# Fitting a nanobody to an acidic helical surface

A surface rich in aspartate and glutamate is well solvated, and a binder that covers it must compensate for the water it displaces. The site considered here, on a core-binding (CB) domain-containing protein from Herpetosiphon, poses that problem on a mostly helical face where carboxylates lie among hydrophobic and neutral polar side chains.

Target sequence: MTMQELLVHERTLLGALDSFAGTLVRTRPQLAADYNEYLDDFAQRWIDSGYPNELDSISTYWVQAYLSSLSLAQREVAKAALHSFFDWAVSQGLIDQAPLSGGYLS

Starting nanobody: QVQLQESGGGLVQAGGSLRLSCTTSGFTLLLQAVSWFRQAPGEEREFVGRIRIFIGFARYADSVKGRFTISRDNAKNTFYLQMNSLKTEDTAVYYCAAIPPYGPGKYWGQGTQVTVSS

Predicted complex (target, then binder):
Amino acid sequence: MTMQELLVHERTLLGALDSFAGTLVRTRPQLAADYNEYLDDFAQRWIDSGYPNELDSISTYWVQAYLSSLSLAQREVAKAALHSFFDWAVSQGLIDQAPLSGGYLS
Amino acid sequence: QVQLQESGGGLVQAGGSLRLSCTTSGFTLLLQAVSWFRQAPGEEREFVGRIRIFIGFARYADSVKGRFTISRDNAKNTFYLQMNSLKTEDTAVYYCAAIPPYGPGKYWGQGTQVTVSS
């Protein structure tokens, strides 16, 4: 994989998730399995719905719709996983803002 | 351009095993995931399992968990679905699908028939 191909890979939804999964295994190994399960499920539902393999097209509305589709118990873990991933993605410069609403806080 | 071809389907008795192959061609180093789906007559296509290629993470539908395993030939552009303890309910056309970093989502193979007889 060339440097240019690697940079493109890391900017895609699945590529960013691969990089984040590696970070989780190193820094929070006990959470990694559960977070990666929900993050894979989220990404695949996005792609299976016909949306592109891109981070910056994901809307706050779609994230809320995904979370609402889960049971209450599953929703808490999935919400934590998505917050952790999107905050990480902002910190890496992959997106400007996390598609997470403050509505869950208010 | 990515092309996918499934093979290895056939007739097998319940309790038996089959291994399906998905041969990819084109830019296989760019693939991010390979999935298996299945479709029985009159039913919608059903997710079977998926492997995330760069991290090796695999996920399976509950109906096949513990019986089916996805693997890859590291030297080749081929992905496998090992199907053990087959049931008549596993009878379907099996499809592989691949997700590259570019293009319109998924690329699909043409399918291979698996028939499990009692």
């Amino acid at each position: 994989m060339t440097m240019q191909e690697l940079l493109v890979h890391e900017r895609t939804l699945l590529g960013a998730l691969d990089s984040f999964a590696g970070t989780l295994v190193r820094t929070r190994p006990q959470l990694a399995a559960d977070y990666n399960e929900y993050l894979d499920d989220f990404a695949q539902r996005w792609i299976d719905s016909g949306y592109p393999n891109e981070l910056d097209s994901i809307s706050t509305y779609w994230v809320q719709a995904y979370l609402s589709s889960l049971s209450l118990a599953q929703r808490e873990v999935a919400k934590a996983a998505l917050h952790s991933f999107f905050d990480w993605a902002v910190s890496q410069g992959l997106i400007d803002q996390a598609p997470l609403s403050g509505g869950y806080l208010s | 351009q990515v092309q996918l071809q499934e093979s290895g389907g056939g007739l097998v008795q319940a309790g038996g095993s089959l291994r399906l192959s998905c041969t990819t061609s084109g830019f296989t180093l760019l693939l991010q995931a390979v999935s298996w789906f299945r479709q029985a007559p009159g039913e919608e296509r059903e997710f079977v399992g998926r492997i995330r290629i760069f991290i090796g993470f695999a996920r399976y539908a509950d109906s096949v968990k513990g019986r089916f395993t996805i693997s890859r030939d590291n030297a080749k552009n081929t992905f496998y679905l090992q199907m053990n303890s087959l049931k008549t309910e596993d009878t379907a056309v099996y499809y592989c699908a691949a997700i590259p970093p570019y293009g319109p989502g998924k690329y699909w193979g043409q399918g291979t028939q698996v028939t499990v007889s009692s």

All structures and binding outcomes here are computed, and none is measured. Residues are numbered sequentially along each chain, not by an antibody scheme. Each mutant is made from, and compared with, the best design so far, called the parent sequence.

## Ile55Val

Ile55, in the binder's CDR2, rests against target Asp18. With valine in its place, the nanobody is less likely to bind, by the model, and the parent sequence stands. Valine still touches Asp18, so the contacts offer no clear explanation, although one fewer carbon may mean looser packing.

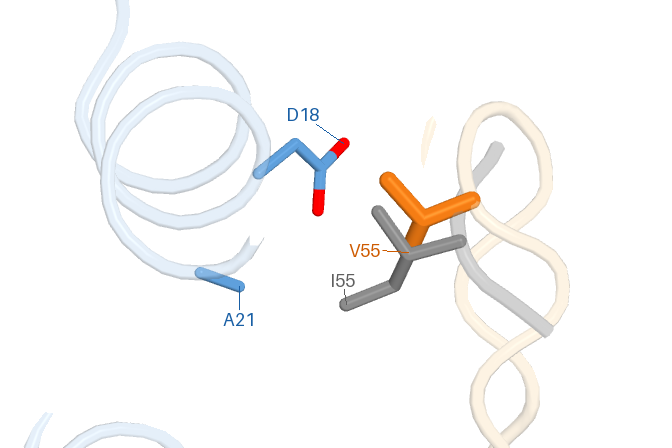
Ile55Val near target Asp18 and Ala21, with the old side chain in gray, the new one in orange and target residues in blue. These views use one predicted model apiece and draw its polar contacts as dashes; the description keeps to bonds found in a majority of the models.

## Leu29Ser + Pro100Asp

Binder Leu29 in CDR1 has no steady target contact, while Pro100 in CDR3 hydrogen-bonds through its backbone to target Asn53. The model finds the double mutant more likely to bind, and it becomes the parent sequence.

Ser29 also lacks a steady partner, Asp100 only grazes Asn53, and binder framework residue Phe37 now meets target Asp48. Polar side chains may suit these loop positions better, but neither change can be credited separately.

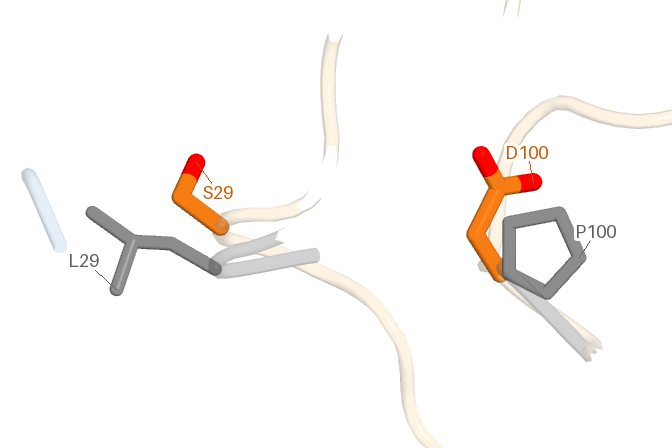
Leu29Ser and Pro100Asp, with no target residue close enough to be drawn.

## Gln32Tyr

Gln32 in CDR1 hydrogen-bonds to target His9, Thr12 and Asn53 and lies against His9 and Leu14. Tyrosine makes predicted binding far less likely, so glutamine stays. The model cannot place this mutant reliably on the target. A glutamine amide both donates and accepts hydrogen bonds, and a bulky ring with one hydroxyl probably cannot serve the same partners.

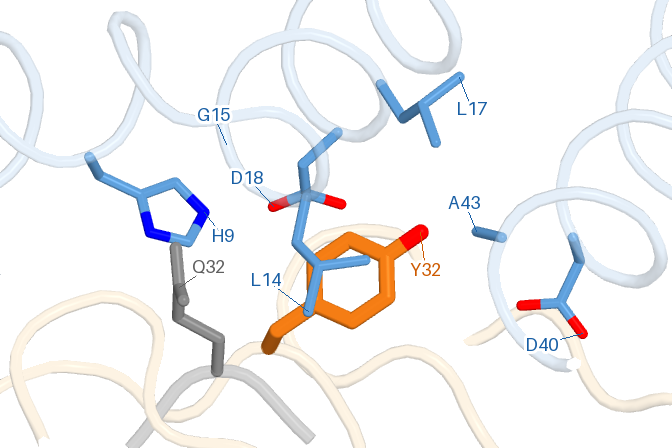
Gln32Tyr among target residues including His9, Leu14, Asp18 and Asp40.

## Gln32Asn + Arg59Ser

Here binder Gln32, the partner of target His9, Thr12 and Asn53, is shortened. So is Arg59 in CDR2, which forms salt bridges with target Asp40 and Asp41, hydrogen-bonds to Gln44 and touches Glu37. By the model, this mutant is far less likely to bind, and it is set aside.

No dependable arrangement of the complex emerges. Asparagine may hold its amide short of the polar partners, and serine gives up a positive charge, but the two effects cannot be separated.

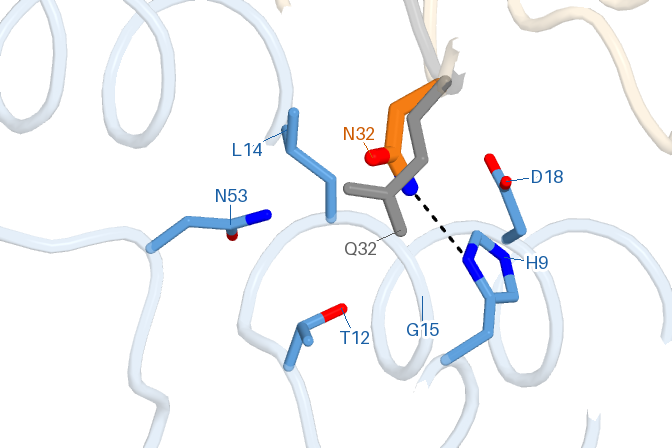
Gln32Asn with nearby target residues, including His9, Thr12, Leu14 and Asn53.

## Arg59His

This change affects only binder Arg59, which spans target Glu37, Asp40, Asp41 and Gln44. Binding becomes less likely in the model, and arginine is retained.

His59 touches Glu37 and Asp40 and hydrogen-bonds to Asp40, but the salt bridges and the Gln44 bond are gone. Elsewhere, binder Arg52 gains contact with target Leu17, and binder Pro101 leaves target Val8. Being shorter and mostly neutral, histidine is probably a poorer match for clustered carboxylates.

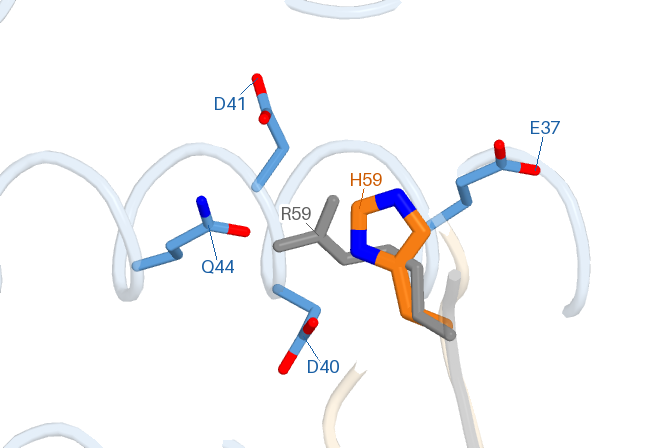
Arg59His beside target Glu37, Asp40, Asp41 and Gln44.

## Leu30Ser + Gln32Tyr

Both changes fall in CDR1, where Leu30 leans on target Met1 and Glu5, and Gln32 bonds to target His9, Thr12 and Asn53. The pair is computed to be far less likely to bind, and neither change is kept.

The nanobody shifts on the target. Ser30 has no steady contact, and Tyr32 lies against target Leu14 and Asp18 without glutamine's hydrogen bonds. The backbone of binder Pro101 picks up Thr12 and Asn53, apparently without making up for the losses.

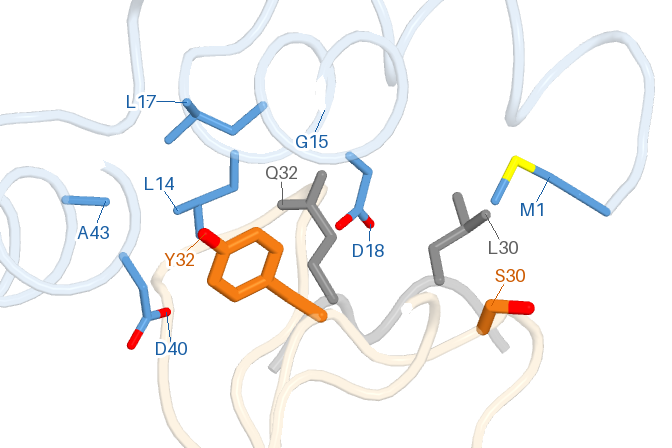
Leu30Ser and Gln32Tyr with target residues including Met1, Leu14 and Asp18.

## Ala58Thr

Ala58 sits in CDR2 between two contacting residues but makes no steady target contact itself. The threonine mutant is more likely to bind, according to the model, and is carried forward as the parent sequence.

Thr58 has no steady target partner either, so contacts do not explain the gain. One possibility is that threonine, whose branched side chain favors an extended backbone, steadies its binder neighbors Phe57 and Arg59.

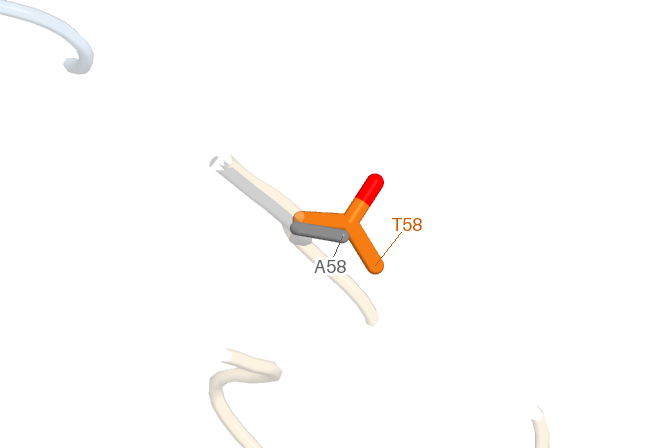
Ala58Thr, with no target residue near enough to show.

## Gly103Thr

Gly103 in CDR3 has no lasting contact with the target. Threonine here raises the modelled likelihood of binding and joins the parent sequence.

Thr103 does not engage the target steadily, but other contacts rearrange. Binder Ser29 gains a hydrogen bond to target Glu5, and binder Leu30 reaches target Val8. In CDR3, Asp100 loses a backbone bond to target Asn53 that the parent had, while Pro101 and Tyr102 leave target Thr12 and Val8, respectively. Replacing a flexible glycine may restrict the loop and so adjust how the binder sits.

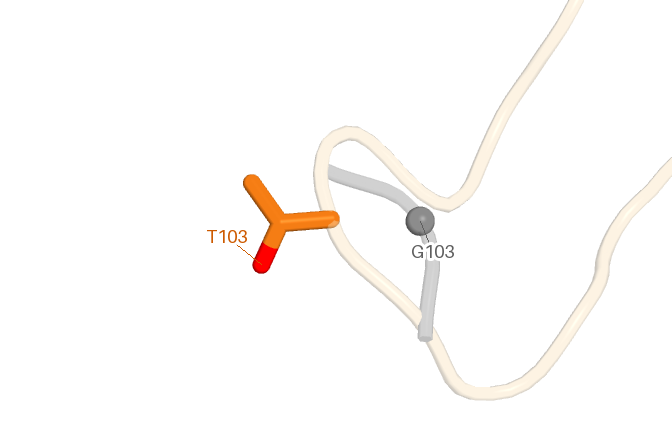
Gly103Thr, with no target residue within drawing distance.

## Ile55Val + Pro104Gly

Binder Ile55 touches target Asp18, whereas Pro104 in CDR3 has no steady target partner. Changing both leaves the nanobody far less likely to bind, by the model, and the parent sequence is unchanged.

Val55 keeps the Asp18 contact, and Gly104 brushes target Ile47, Tyr51 and Asn53. Binder Leu30 and Phe54 both lose target Met1, and binder Tyr102 replaces Leu30 against target Val8. Glycine may loosen CDR3, although this pair alone cannot show which change costs more.

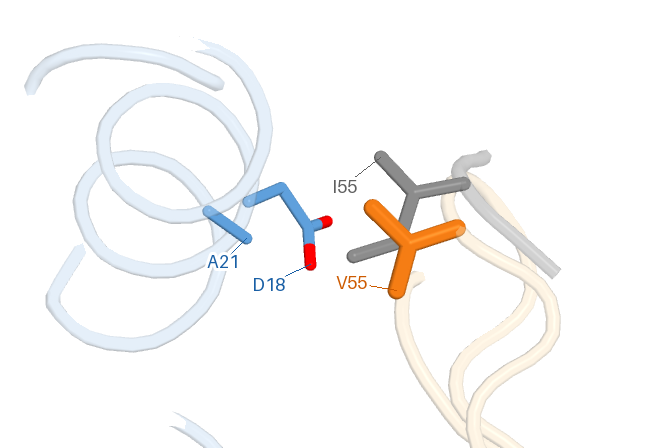
Ile55Val next to target Asp18 and Ala21.

## Phe57Leu

In the current parent sequence, Phe57 of CDR2 lies against target Asn36 and Asp40. The model rates the leucine mutant less likely to bind, so phenylalanine remains.

Leu57 makes only glancing contact with Asn36. Binder Asp100 regains its backbone bond to target Asn53, while binder Ser29 and Leu30 lose target Glu5 and Val8, respectively. The broad ring probably covers this stretch of helix better than leucine can.

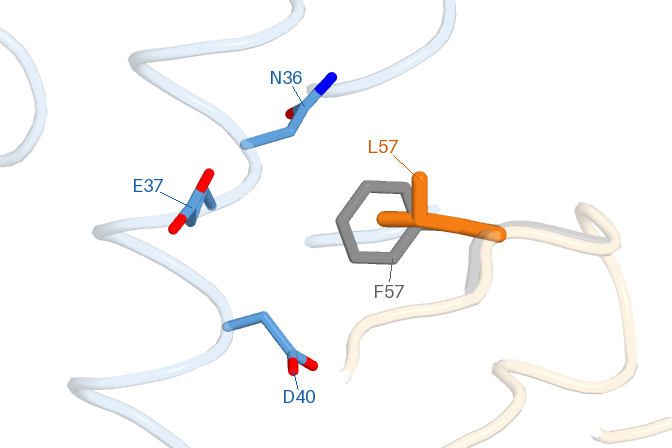
Phe57Leu beside target Asn36, Glu37 and Asp40.

## Gln32Tyr + Arg52Leu

Arg52 in CDR2 forms salt bridges with target Asp18 and Asp40, and it both touches target Leu14 and hydrogen-bonds to its backbone. It changes here along with binder Gln32, the partner of target His9, Thr12 and Asn53. Predicted binding is far less likely, and the mutant is dropped.

The model gives no trustworthy placement. Leucine cannot pair with carboxylates, but Gln32Tyr was already very damaging alone, so the cost of losing the arginine is unknown.

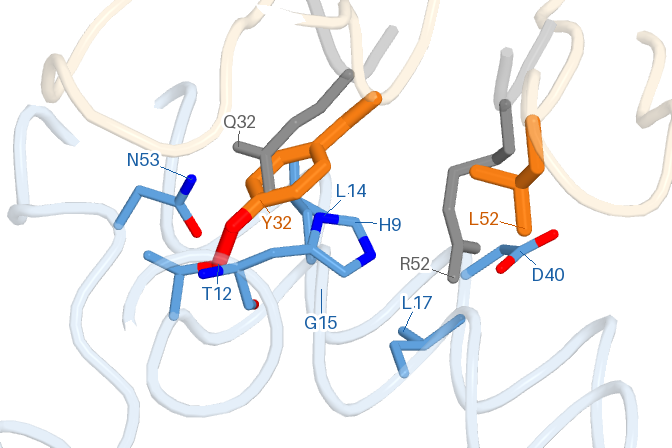
Gln32Tyr and Arg52Leu with target residues including His9, Thr12, Leu14, Asp40 and Asn53.

## Arg52Ser + Phe57Tyr

Within CDR2, Arg52 bridges target Asp18 and Asp40, and Phe57 covers target Asn36 and Asp40. This mutant comes out of the model far less likely to bind and is not kept.

Its position on the target is too uncertain for contacts to be assigned. Removing a positive charge from between two carboxylates is a plausible cause, though the added hydroxyl of Tyr57 could also contribute.

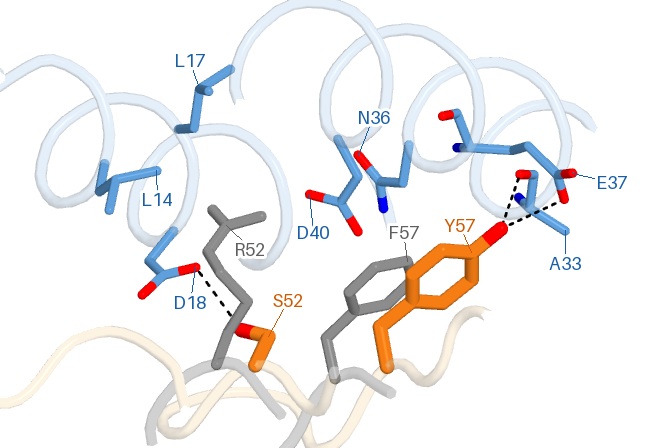
Arg52Ser and Phe57Tyr with target residues including Leu14, Asp18, Asn36 and Asp40.

## Gln32Tyr with Thr58 and Thr103 present

Binder Gln32 still bonds to target His9, Thr12 and Asn53 in the parent sequence that carries both new threonines. With tyrosine substituted, the nanobody is again far less likely to bind, by the model, and the parent stands. No reliable complex is predicted, which suggests that the threonines have not relieved the need for glutamine's hydrogen bonds.

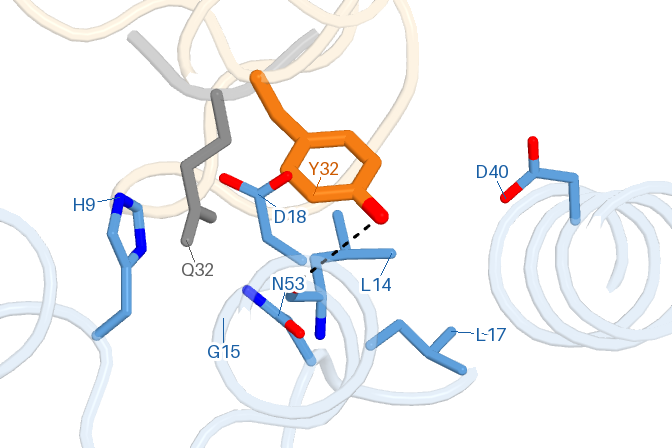
Gln32Tyr surrounded by target residues including His9, Leu14, Asp18 and Asn53.

## Phe54Ser + Ile55Val

Two adjacent CDR2 side chains shrink: Phe54, which rests on target Met1 and His9, and Ile55, which meets target Asp18. The model makes binding far less likely, and both changes are discarded.

Ser54 and Val55 each touch Asp18, but the ring's contacts are gone. CDR1 also suffers, as Gln32 loses its hydrogen bond to target His9, Ser29 its bond to target Glu5, and Leu30 its contact with target Val8. The ring may help support the neighboring CDR1 contacts, though its effect is not isolated here.

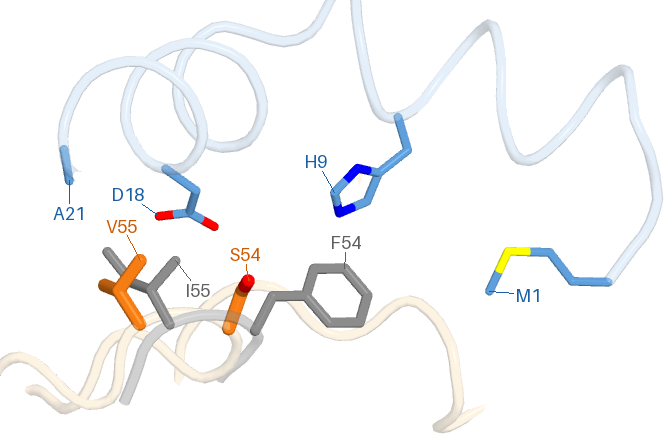
Phe54Ser and Ile55Val near target Met1, His9, Asp18 and Ala21.

## Pro104Gly

Binder Pro104, which has no steady target contact, now changes alone. The glycine mutant is far less likely to bind in the prediction, so proline stays.

Gly104 skims target Ile47 and Asn53. Binder Arg50 loses its hydrogen bond to target Gln44, and target Val8 trades binder Leu30 and Pro101 for Tyr102. Proline restricts the backbone and glycine frees it, so the likely cost is a less well organized CDR3. This change could by itself account for the large loss with Ile55Val + Pro104Gly.

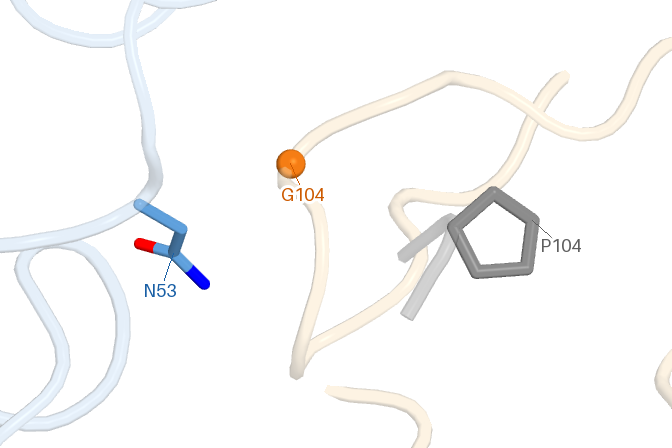
Pro104Gly near target Asn53, with the old binder laid onto the new pose.

## Lys106Tyr

Lys106 in CDR3 lies along target Ile47 and forms a salt bridge with target Asp48. By the model, the tyrosine mutant is about as likely to bind as the parent sequence, which keeps its lysine.

Tyr106 touches both residues and hydrogen-bonds to Asp48. Binder Pro101 gains target Thr12, while binder Leu30 loses target Val8. Lysine and tyrosine each offer a nonpolar body with a polar tip, which may be all this position needs.

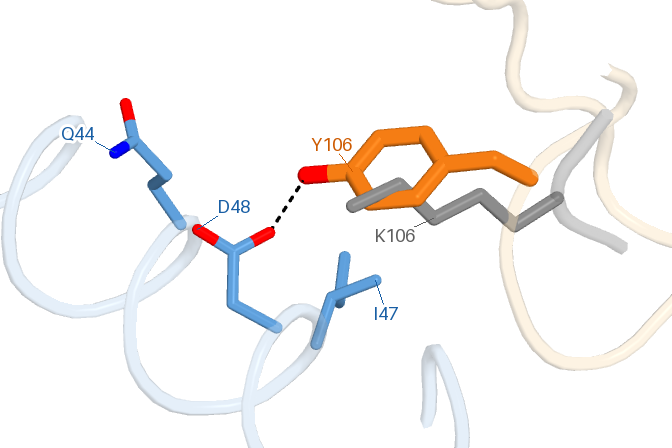
Lys106Tyr beside target Gln44, Ile47 and Asp48.

## Gln32Tyr + Pro104Gly

This mutant replaces both binder Gln32, with its bonds to target His9, Thr12 and Asn53, and binder Pro104, which has no steady contact. It is less likely to bind, by the model, and is not kept, although the loss is smaller than with either change alone.

The binder settles differently, with Tyr32 against target Leu14 and Asp18, and Gly104 lightly touching target Leu14, Ile47 and Asn53. The backbones of binder Pro101 and Tyr102 bond to Asn53, while CDR1 lets go of target Met1 and Glu5. A looser CDR3 may partly accommodate the tyrosine, which would explain why the two effects do not add.

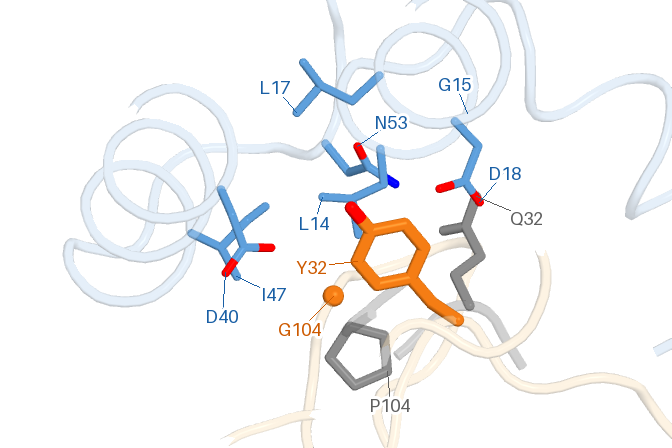
Gln32Tyr and Pro104Gly with target residues including Leu14, Asp18, Ile47 and Asn53.

## Ile55Val in the current parent sequence

Binder Ile55, still against target Asp18, is shortened with no accompanying change. As in the starting design, the model finds valine less likely to bind, and isoleucine is retained. Val55 holds the Asp18 contact, but binder Ser29 loses target Glu5 and binder Leu30 loses target Val8. The same result in two backgrounds suggests that isoleucine's extra bulk improves the fit.

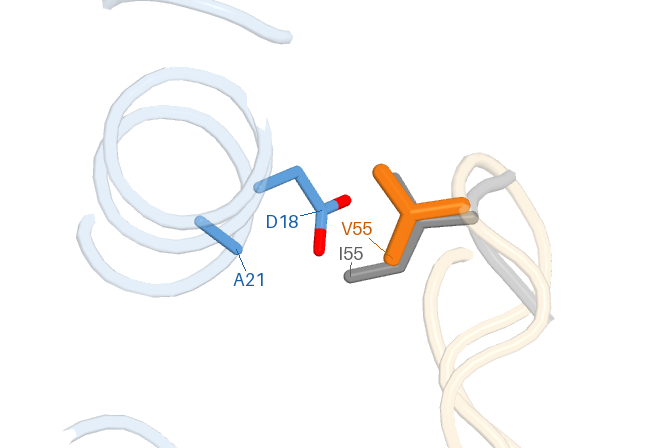
Ile55Val alongside target Asp18 and Ala21.

## Phe54Ser + Ile99Leu

Binder Phe54 covers target Met1 and His9, and Ile99 in CDR3 sits against target Leu14 and Ile47. Together these changes make computed binding far less likely, and the parent sequence stands.

The model finds no convincing placement. Both mutants containing Phe54Ser fare badly, which points toward the lost ring, but leucine's different branching at binder position 99 may also matter.

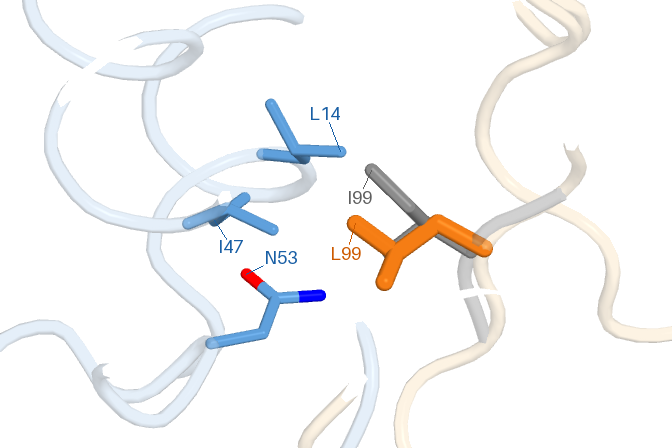
Ile99Leu near target Leu14, Ile47 and Asn53.

## Leu29Ser + Ala58Thr + Pro100Asp + Gly103Thr

These four changes, carried forward from the start, make up the best design. By the model, it is far more likely to bind than the starting nanobody, and its interface is predicted with confidence.

Final sequence: QVQLQESGGGLVQAGGSLRLSCTTSGFTSLLQAVSWFRQAPGEEREFVGRIRIFIGFTRYADSVKGRFTISRDNAKNTFYLQMNSLKTEDTAVYYCAAIDPYTPGKYWGQGTQVTVSS

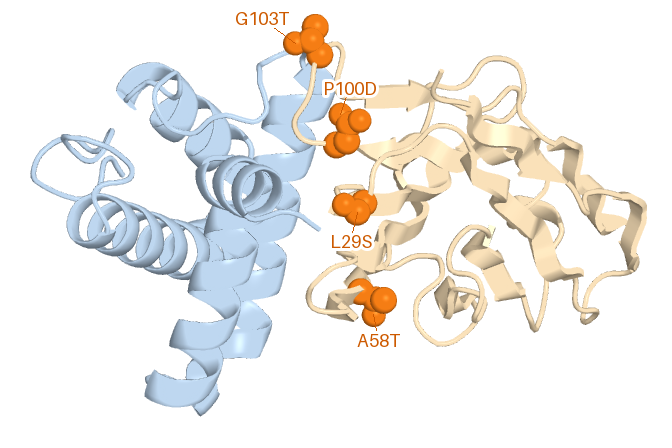
The whole final complex, with the target in pale blue, the binder in pale orange and the side chains that differ from the start as orange spheres.

## What this target wants from a binder

The predictions favor long, positively charged side chains opposite the central carboxylates. Binder Arg50, Arg52 and Arg59 converge on target Asp40, with Arg52 also reaching target Asp18 and Arg59 target Asp41. The evidence is most direct for Arg59, since Arg52 changes only in pairs and Arg50 is never changed. Opposite target His9, Thr12 and Asn53, the model favors glutamine at binder position 32, where tyrosine does worse in every background tried.

Around these polar contacts, the predictions favor full-sized hydrophobic side chains on the binder: Phe57 over leucine, Ile55 over valine and, on the weaker evidence of paired changes, Leu30, Phe54 and Ile99. Binder position 106 is more tolerant, taking lysine or tyrosine against target Ile47 and Asp48.

The predicted gains come from binder positions with little direct side-chain contact: Thr58, Thr103 and the Ser29 and Asp100 pair. Together with the preference for Pro104, this suggests that loop shape matters alongside contact chemistry. The model thus favors refining the supporting positions, and disfavors shrinking the packing side chains, removing the arginines, replacing Gln32 or putting glycine at binder position 103 or 104.